Q: The target is FliS, a flagellar export chaperone from Bacillaceae: MDIHEASRLYKQNSLLLLSPNKLLLKLLEEAIKALREAKKAMIENDISEKNKQIQVSQQLILELIPLINTSIDNGEQIIIVIDYVNRKLIEINMKNDITMLNGIESFLLDFRAAWNENKV

The starting design is a 71-residue minibinder: MKKISVEEALEIAKELEKQIGFGVPSGIAGLAQINLDEEDIEKFLKEYFKDKKTEEEIEEIVESAKKGLSQ

Here is the predicted structure of the unmutated complex.
Amino acid sequence: MDIHEASRLYKQNSLLLLSPNKLLLKLLEEAIKALREAKKAMIENDISEKNKQIQVSQQLILELIPLINTSIDNGEQIIIVIDYVNRKLIEINMKNDITMLNGIESFLLDFRAAWNENKV
Amino acid sequence: MKKISVEEALEIAKELEKQIGFGVPSGIAGLAQINLDEEDIEKFLKEYFKDKKTEEEIEEIVESAKKGLSQ
Repeated sequence: MDIHEASRLYKQNSLLLLSPNKLLLKLLEEAIKALREAKKAMIENDISEKNKQIQVSQQLILELIPLINTSIDNGEQIIIVIDYVNRKLIEINMKNDITMLNGIESFLLDFRAAWNENKV
Repeated sequence: MKKISVEEALEIAKELEKQIGFGVPSGIAGLAQINLDEEDIEKFLKEYFKDKKTEEEIEEIVESAKKGLSQ
């Protein structure tokens, strides 16, 4: 999924009138899928696919910020972590750091689960 | 890239727990792997889980986080 597809997905969900919480969960799901494809591409040495999928994940992760602001009154510390994830993806891409990528995947999976149980 | 201290990571983890109930071992380990150097990961996990898990469970969490395992 490229950056333009990520933008289109966000617009399509808005047109379908998904709640902000459900849209956030969908964006997280798609970001996690992109990270899994990037990990596969790292293992296969497919540099073009790796770069594409990391960029897709970054765009989706950045789209979480306005949704967190809408859903949580004191979301600033959570947004700091989301921003760190985005910046770490740049480093991961440069170093092919699968260990750190696994850490981001674990964080996002459990973040999505927590949000689903406590905000939906 | 700027690194955070163990104390800052603990503050963030406590806020995530308060706001959305985030606190399962895999997620907390991921938070540590993102934000901390390897030596600080163990210190953070032991402090975060000291009142929540047994010493044996904490040791398992620390070992898993250092190996970078994910599902």

Where do they meet?

A: Mostly along the target's helices. Binder Leu16, Ile20, Phe22, Leu31 and Ile34 cover a hydrophobic surface that includes target Ile78, Val81, Val85, Phe107 and Phe111. Binder Ser26 and the backbone of Gly27 hydrogen-bond to target Asp110, while binder Asn35 lies against target Tyr84. All structures and binding changes here are computed predictions, not measurements.

Q: What does p.Gly27Val + p.Leu31Ile + p.Gly68Tyr do to the binder?

A: Predicted affinity is far lower than for the starting design, our reference. Binder Gly27 sits close to target Asp110, Leu31 rests on target Val81 and Phe107, and Gly68 grazes target Thr99. The candidate cannot be placed reliably, so its contacts are unknown. Side chains replacing the glycines may crowd the interface.

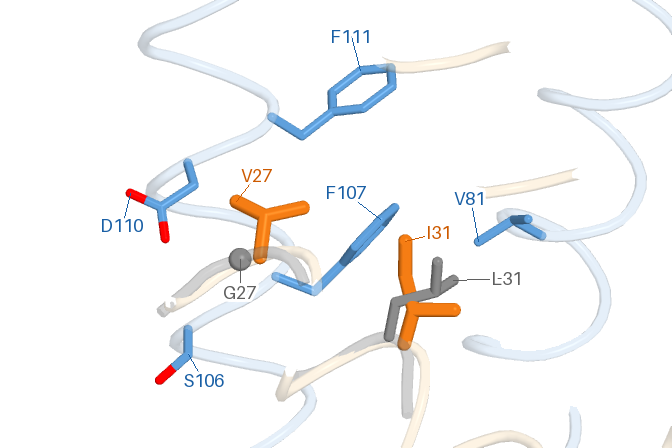
Binder p.Gly27Val + p.Leu31Ile is overlaid on the reference, with old side chains gray, new ones orange, and target residues including Val81, Phe107 and Asp110 blue. In every panel, a dashed line is a polar contact in that particular model; a bond that most other predictions lack is treated as absent in the text.

Q: How about p.Val24Lys + p.Ser70Asp?

A: Predicted affinity increases greatly, and this becomes the reference. Binder Lys24 lies against target Asp110 as valine did, plausibly adding charge attraction, although no salt bridge is modelled. Binder Ser70 brushed target Asn102, whereas Asp70 has no lasting contact. Neither mutation can be credited alone.

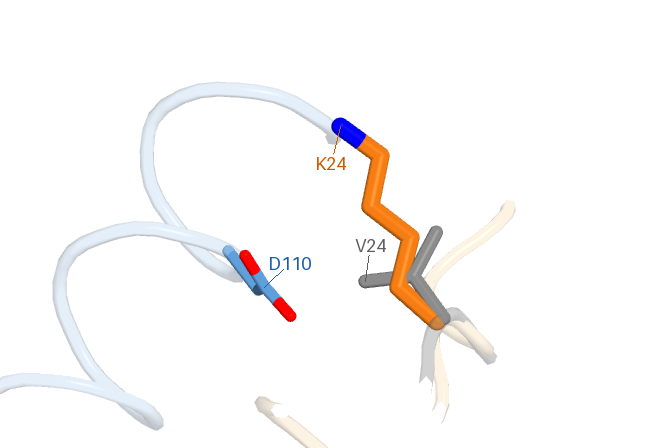
Binder p.Val24Lys is shown beside target Asp110.

Q: And p.Ile12Ser + p.Ser26Lys + p.Gly68Thr?

A: That set is predicted to be very harmful. In the reference, binder Ile12 touches target Gln77 and Val81, Ser26 hydrogen-bonds to target Asp110, and the Gly68 backbone bonds to target Thr99. No dependable complex emerges, perhaps because serine removes hydrophobic surface while the larger residues disturb those bonds.

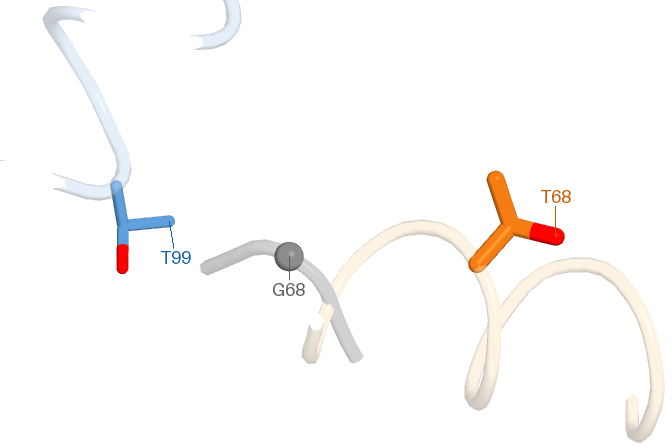
Binder p.Gly68Thr is overlaid on the reference near target Thr99.

Q: What happens with p.Ile4Leu + p.Asp70Ser?

A: Predicted affinity decreases sharply, and the binder's placement becomes uncertain. Neither Ile4 nor Asp70 of the binder steadily touches the target in the reference, so the contacts do not explain this.

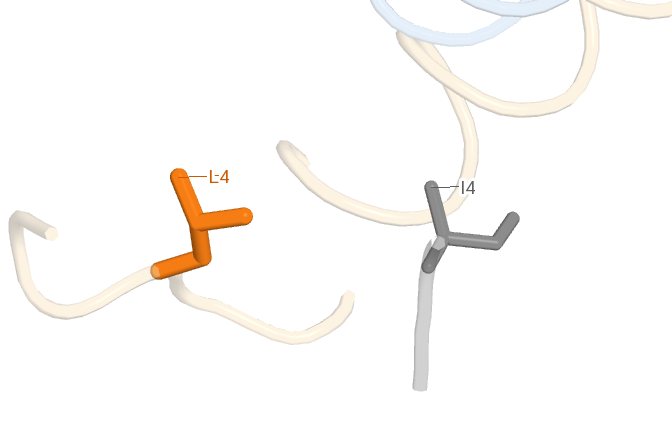
Binder p.Ile4Leu is overlaid on the reference, with no target residue close enough to draw.

Q: What about p.Leu16Lys + p.Gly27Ser + p.Gly68Ile?

A: It is predicted to be strongly deleterious, with no trustworthy bound arrangement. Binder Leu16 nestles among target Ile78, Phe107 and Phe111, where burying a lysine's charge would probably be costly. The binder also loses the glycines whose backbones bond to target Asp110 and Thr99.

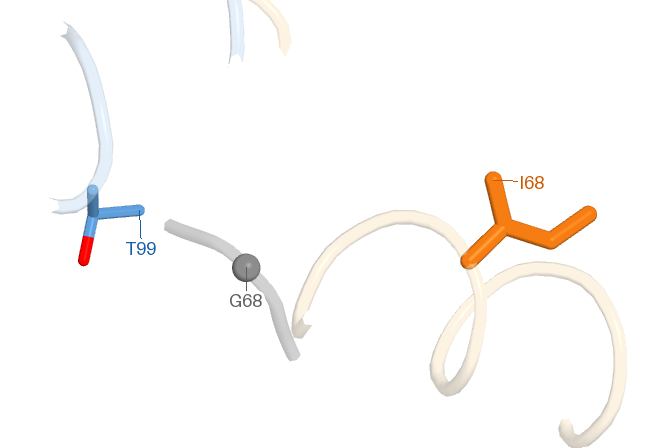
Binder p.Gly68Ile is superimposed on the reference beside target Thr99.

Q: How does p.Ile20Leu + p.Leu69Ala fare?

A: Predicted affinity is much lower. Binder Ile20 fits against target Phe111, Ala114, Trp115 and Lys119, and its backbone bonds to target Asn118. Binder Leu69 only skims target Thr99 and Met100. The new contacts are unresolved, but leucine's different branching may fit poorly, or alanine may weaken the binder's own packing.

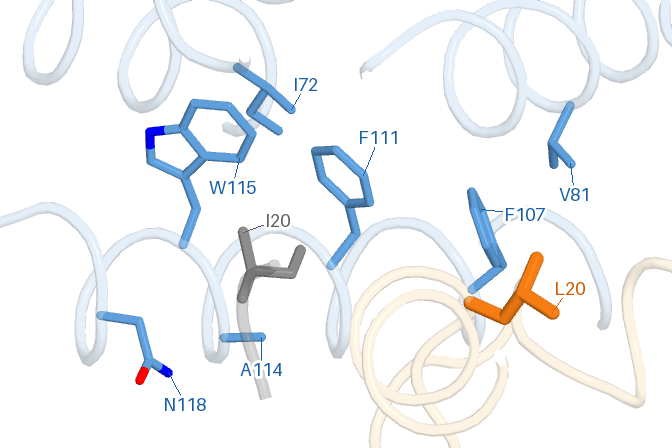
Binder p.Ile20Leu is overlaid on the reference among target Phe111, Ala114, Trp115 and Asn118.

Q: And p.Met1Asp + p.Ile20Met?

A: The pair is predicted to be very harmful, and the candidate finds no convincing position. Binder Met1 lies along target Tyr84, Arg87 and Lys88. Aspartate might suit those positive charges but offers little nonpolar surface, and a flexible methionine may not reproduce the fit of binder Ile20.

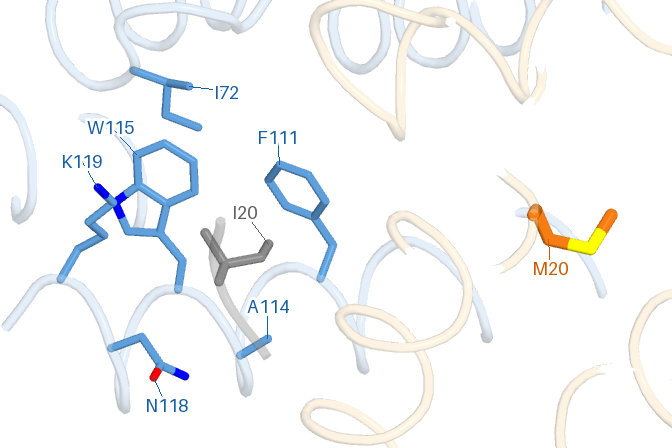
Binder p.Ile20Met is superimposed on the reference near target Phe111, Trp115 and Lys119.

Q: What comes of p.Leu16Trp + p.Ile34Tyr?

A: Predicted affinity decreases steeply. Binder Leu16 already meets the target's phenylalanines, and Ile34 is surrounded by target Tyr84, Val85, Lys88, Gly103, Ile104 and Phe107. Large aromatic rings may overfill both sites, though there is no reliable structure to confirm it.

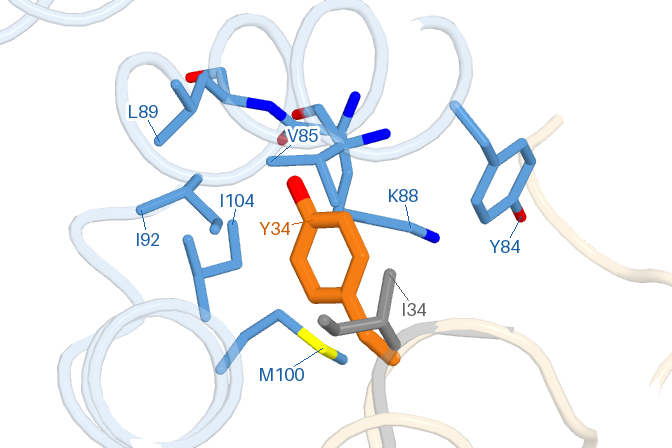
Binder p.Ile34Tyr is overlaid on the reference among target Tyr84, Val85, Lys88 and Ile104.

Q: What about p.Ile12Leu + p.Phe22Gln?

A: This is predicted to be highly deleterious, leaving the binding mode undefined. Binder Phe22 reaches from a loop onto target Phe107, Asp110 and Phe111, and polar glutamine would probably cover that largely aromatic patch poorly. Reshaping binder Ile12 beside target Gln77 and Val81 may also contribute.

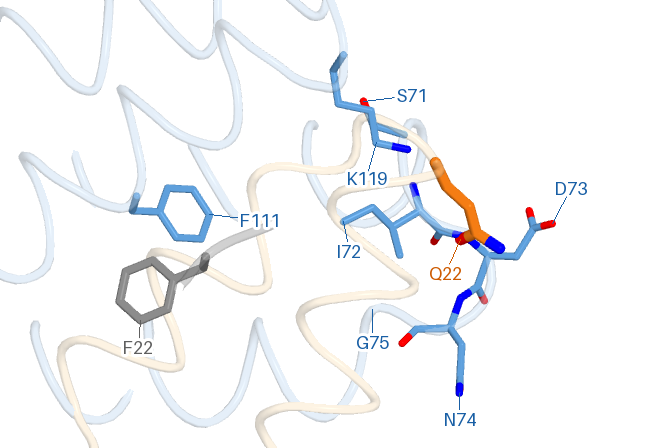
Binder p.Phe22Gln is overlaid on the reference, with target Ile72, Asn74, Phe111 and Lys119 among the residues drawn.

Q: How does p.Glu15Tyr + p.Gln19Asn compare?

A: Its predicted affinity is far lower. Binder Tyr15 keeps glutamate's contact with target Gln77, adds target Ile78, and hydrogen-bonds to the backbone of target Asp73 and Asn74. However, binder Asn19 trades glutamine's contacts with target Ile72 and Ile78 for a backbone bond to target Lys119. Elsewhere, binder Ile4 gains target Tyr84, but binder Leu16 loses target Phe111. The lost hydrophobic packing may outweigh the new bonds.

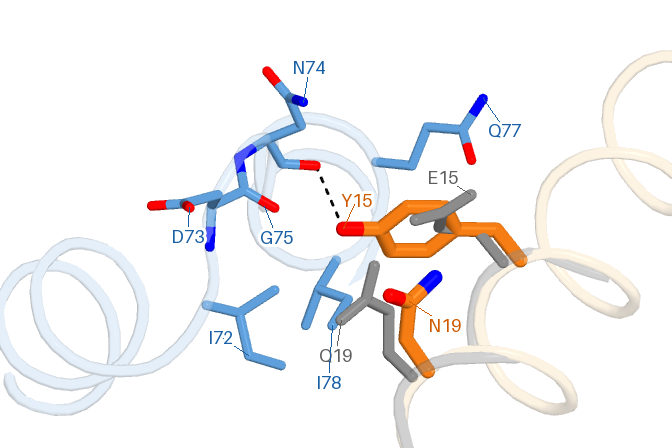
Binder p.Glu15Tyr + p.Gln19Asn appears with target Ile72, Asp73, Asn74, Gln77 and Ile78.

Q: And p.Phe22Leu + p.Gly27Ser?

A: Together they are predicted to be very harmful, and no clear docking results. Leucine is hydrophobic but lacks the flat ring that binder Phe22 presents to target Phe107 and Phe111. Serine may also hinder the binder backbone's approach to target Asp110.

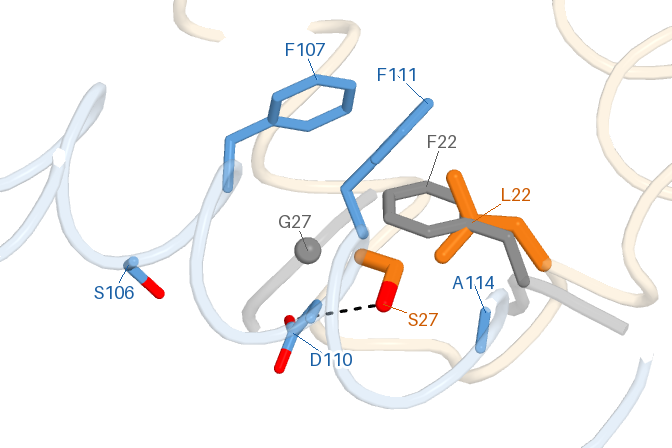
Binder p.Phe22Leu + p.Gly27Ser is shown with target Phe107, Asp110 and Phe111.

Q: What does p.Glu11Lys + p.Glu15Arg + p.Phe22Tyr do?

A: Predicted affinity decreases greatly. Binder Glu15 leans on target Gln77, which binder Glu11 scarcely reaches, and both charges are reversed. Tyrosine adds a hydroxyl where binder Phe22 meets the target's aromatic patch. Either kind of change could be responsible, and the modelled complex is too uncertain to tell.

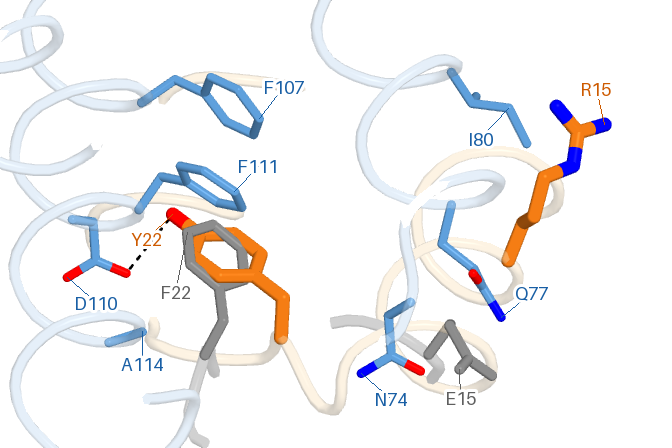
Binder p.Glu15Arg + p.Phe22Tyr appears with target Gln77, Phe107, Asp110 and Phe111.

Q: How about p.Lys24Tyr + p.Ser26Arg?

A: Predicted affinity is lower. Binder Tyr24 retains contact with target Asp110, adds target Ala113 and Ala114, and hydrogen-bonds to target Glu117. Binder Arg26 touches target Ser106 and replaces serine's hydrogen bond to target Asp110 with a salt bridge. Binder Gln71 also gains target Glu105 and Ser106. These gains do not explain the result, though desolvating and immobilizing the larger side chains may be costly.

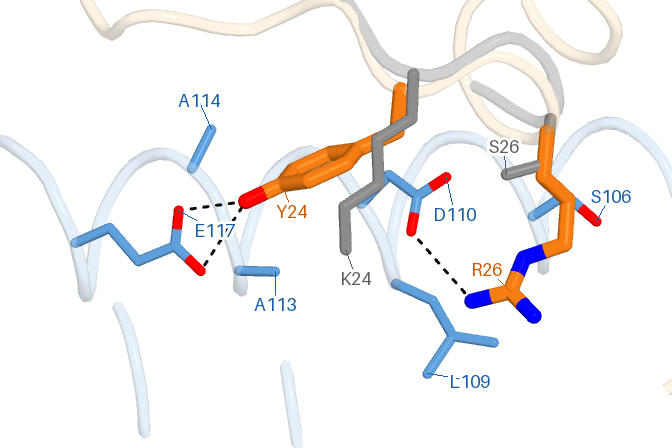
Binder p.Lys24Tyr + p.Ser26Arg is shown with target Ser106, Asp110, Ala114 and Glu117.

Q: And p.Phe22Ala + p.Gly27Asn?

A: The combination is predicted to be severely deleterious, with no credible placement. Alanine removes the binder ring that covers target Phe107 and Phe111, probably leaving a gap, while asparagine adds bulk where the backbone meets target Asp110.

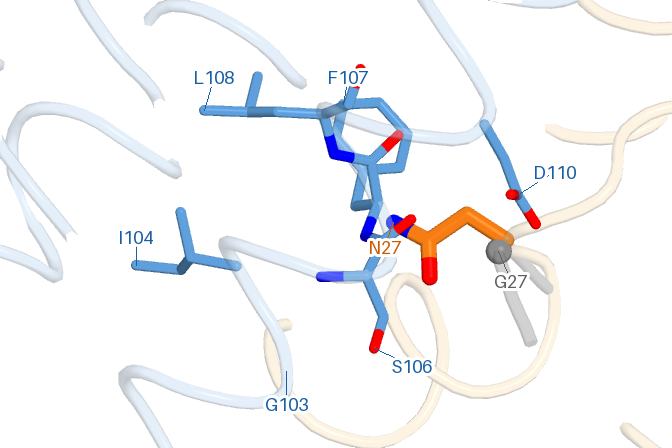
Binder p.Gly27Asn is overlaid on the reference near target Ser106, Phe107 and Asp110.

Q: What happens with p.Lys3Trp + p.Ile20His + p.Gln71Tyr?

A: Predicted affinity is much lower, and the new contacts cannot be assigned. Replacing binder Lys3 could relieve repulsion from target Lys88, and binder Gln71 only grazes target Thr99. A likelier cause is polar histidine replacing binder Ile20 beside target Phe111 and Trp115, although that mutation is not isolated.

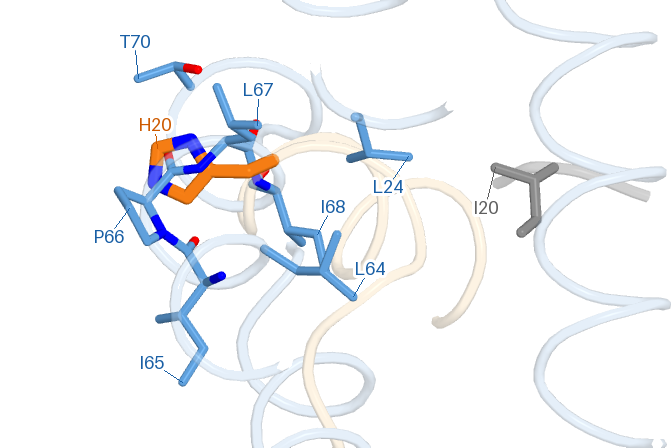
Binder p.Ile20His is overlaid on the reference, with target Leu64, Ile65, Leu67 and Ile68 among the residues drawn.

Q: What about p.Ile4Leu + p.Leu16Ile + p.Asn35Leu?

A: This set is predicted to be strongly beneficial and becomes the reference. Binder Leu4 reaches target Tyr84, whereas isoleucine had no steady partner. Binder Leu35 meets the same ring as asparagine did, but with a nonpolar side chain. Binder Ile16 keeps target Ile78 and Phe111 while losing Phe107, and binder Ile12 loses target Val81.

Better hydrophobic cover of target Tyr84 is a plausible reason, but the credit cannot be divided. Notably, p.Ile4Leu was also in a candidate with far lower predicted affinity, alongside p.Asp70Ser, so either its context matters or binder Asp70 contributes without direct contact.

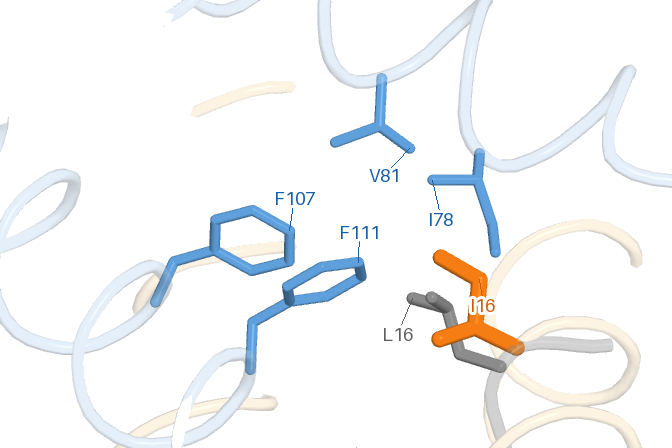
Binder p.Leu16Ile is shown with target Ile78, Val81, Phe107 and Phe111.

Q: How does p.Leu4Ala + p.Ile34Met + p.Asp70Val fare?

A: Predicted affinity decreases. Binder Ala4 hardly reaches target Tyr84, and Met34 exchanges that ring for target Lys88 while keeping target Val85, Ile104 and Phe107. Binder Val70 only brushes target Asn102 and Ser106. Among other shifts, binder Ile16 moves from target Ile78 and Phe111 to Val81, and binder Lys3 nears the like-charged target Lys88. Uncovering target Tyr84 may account for part of the loss.

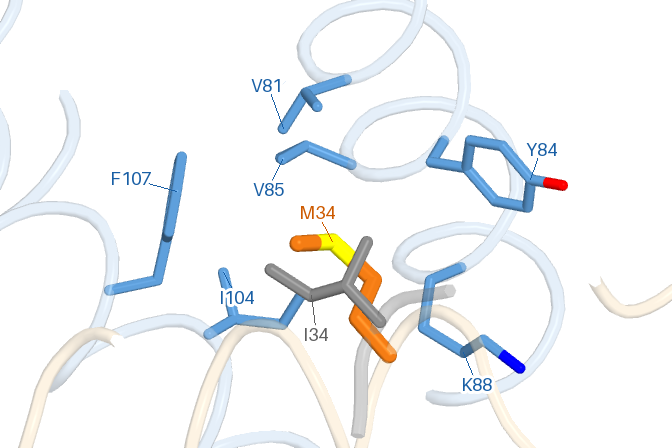
Binder p.Ile34Met appears among target Tyr84, Val85, Lys88, Ile104 and Phe107.

Q: Which design ranks highest overall?

A: The one carrying p.Ile4Leu + p.Leu16Ile + p.Val24Lys + p.Asn35Leu + p.Ser70Asp, whose predicted affinity is far higher than the starting design's. Its sequence is: MKKLSVEEALEIAKEIEKQIGFGKPSGIAGLAQILLDEEDIEKFLKEYFKDKKTEEEIEEIVESAKKGLDQ

Its interface is modelled with confidence and includes a hydrogen bond from the backbone of binder Lys2 to target Tyr84.

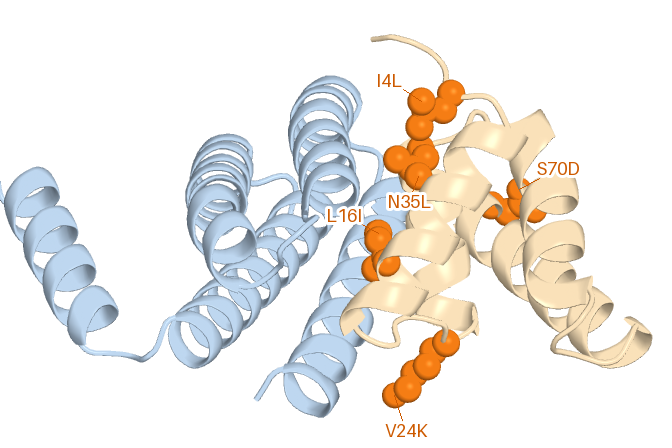
The whole final complex shows the target in pale blue and the binder in pale orange, with side chains that differ from the start as orange spheres.

Q: So what does this target want from a binder?

A: The predictions favor closely fitted hydrophobic side chains. Binder Ile16, Ile20 and Phe22 gather around target Phe111, binder Leu31 and Ile34 cover target Phe107 and the nearby valines, and binder Met1, Leu4 and Leu35 lie against target Tyr84. At target Asp110, they favor binder Lys24, a small hydrogen-bonding Ser26, and Gly27 for a close backbone approach. Binder Gly68 similarly meets target Thr99, and binder Asp70 seems worth keeping, though its role is unclear.

They disfavor charged or polar groups on the hydrophobic patch, large rings at binder positions 16 and 34, and replacements for binder Ile20, Phe22, Gly27 or Gly68. Because the mutations come in groups, these preferences are inferences. Extra hydrogen bonds or a salt bridge do not guarantee higher predicted affinity, so the predictions favor preserving the hydrophobic fit first.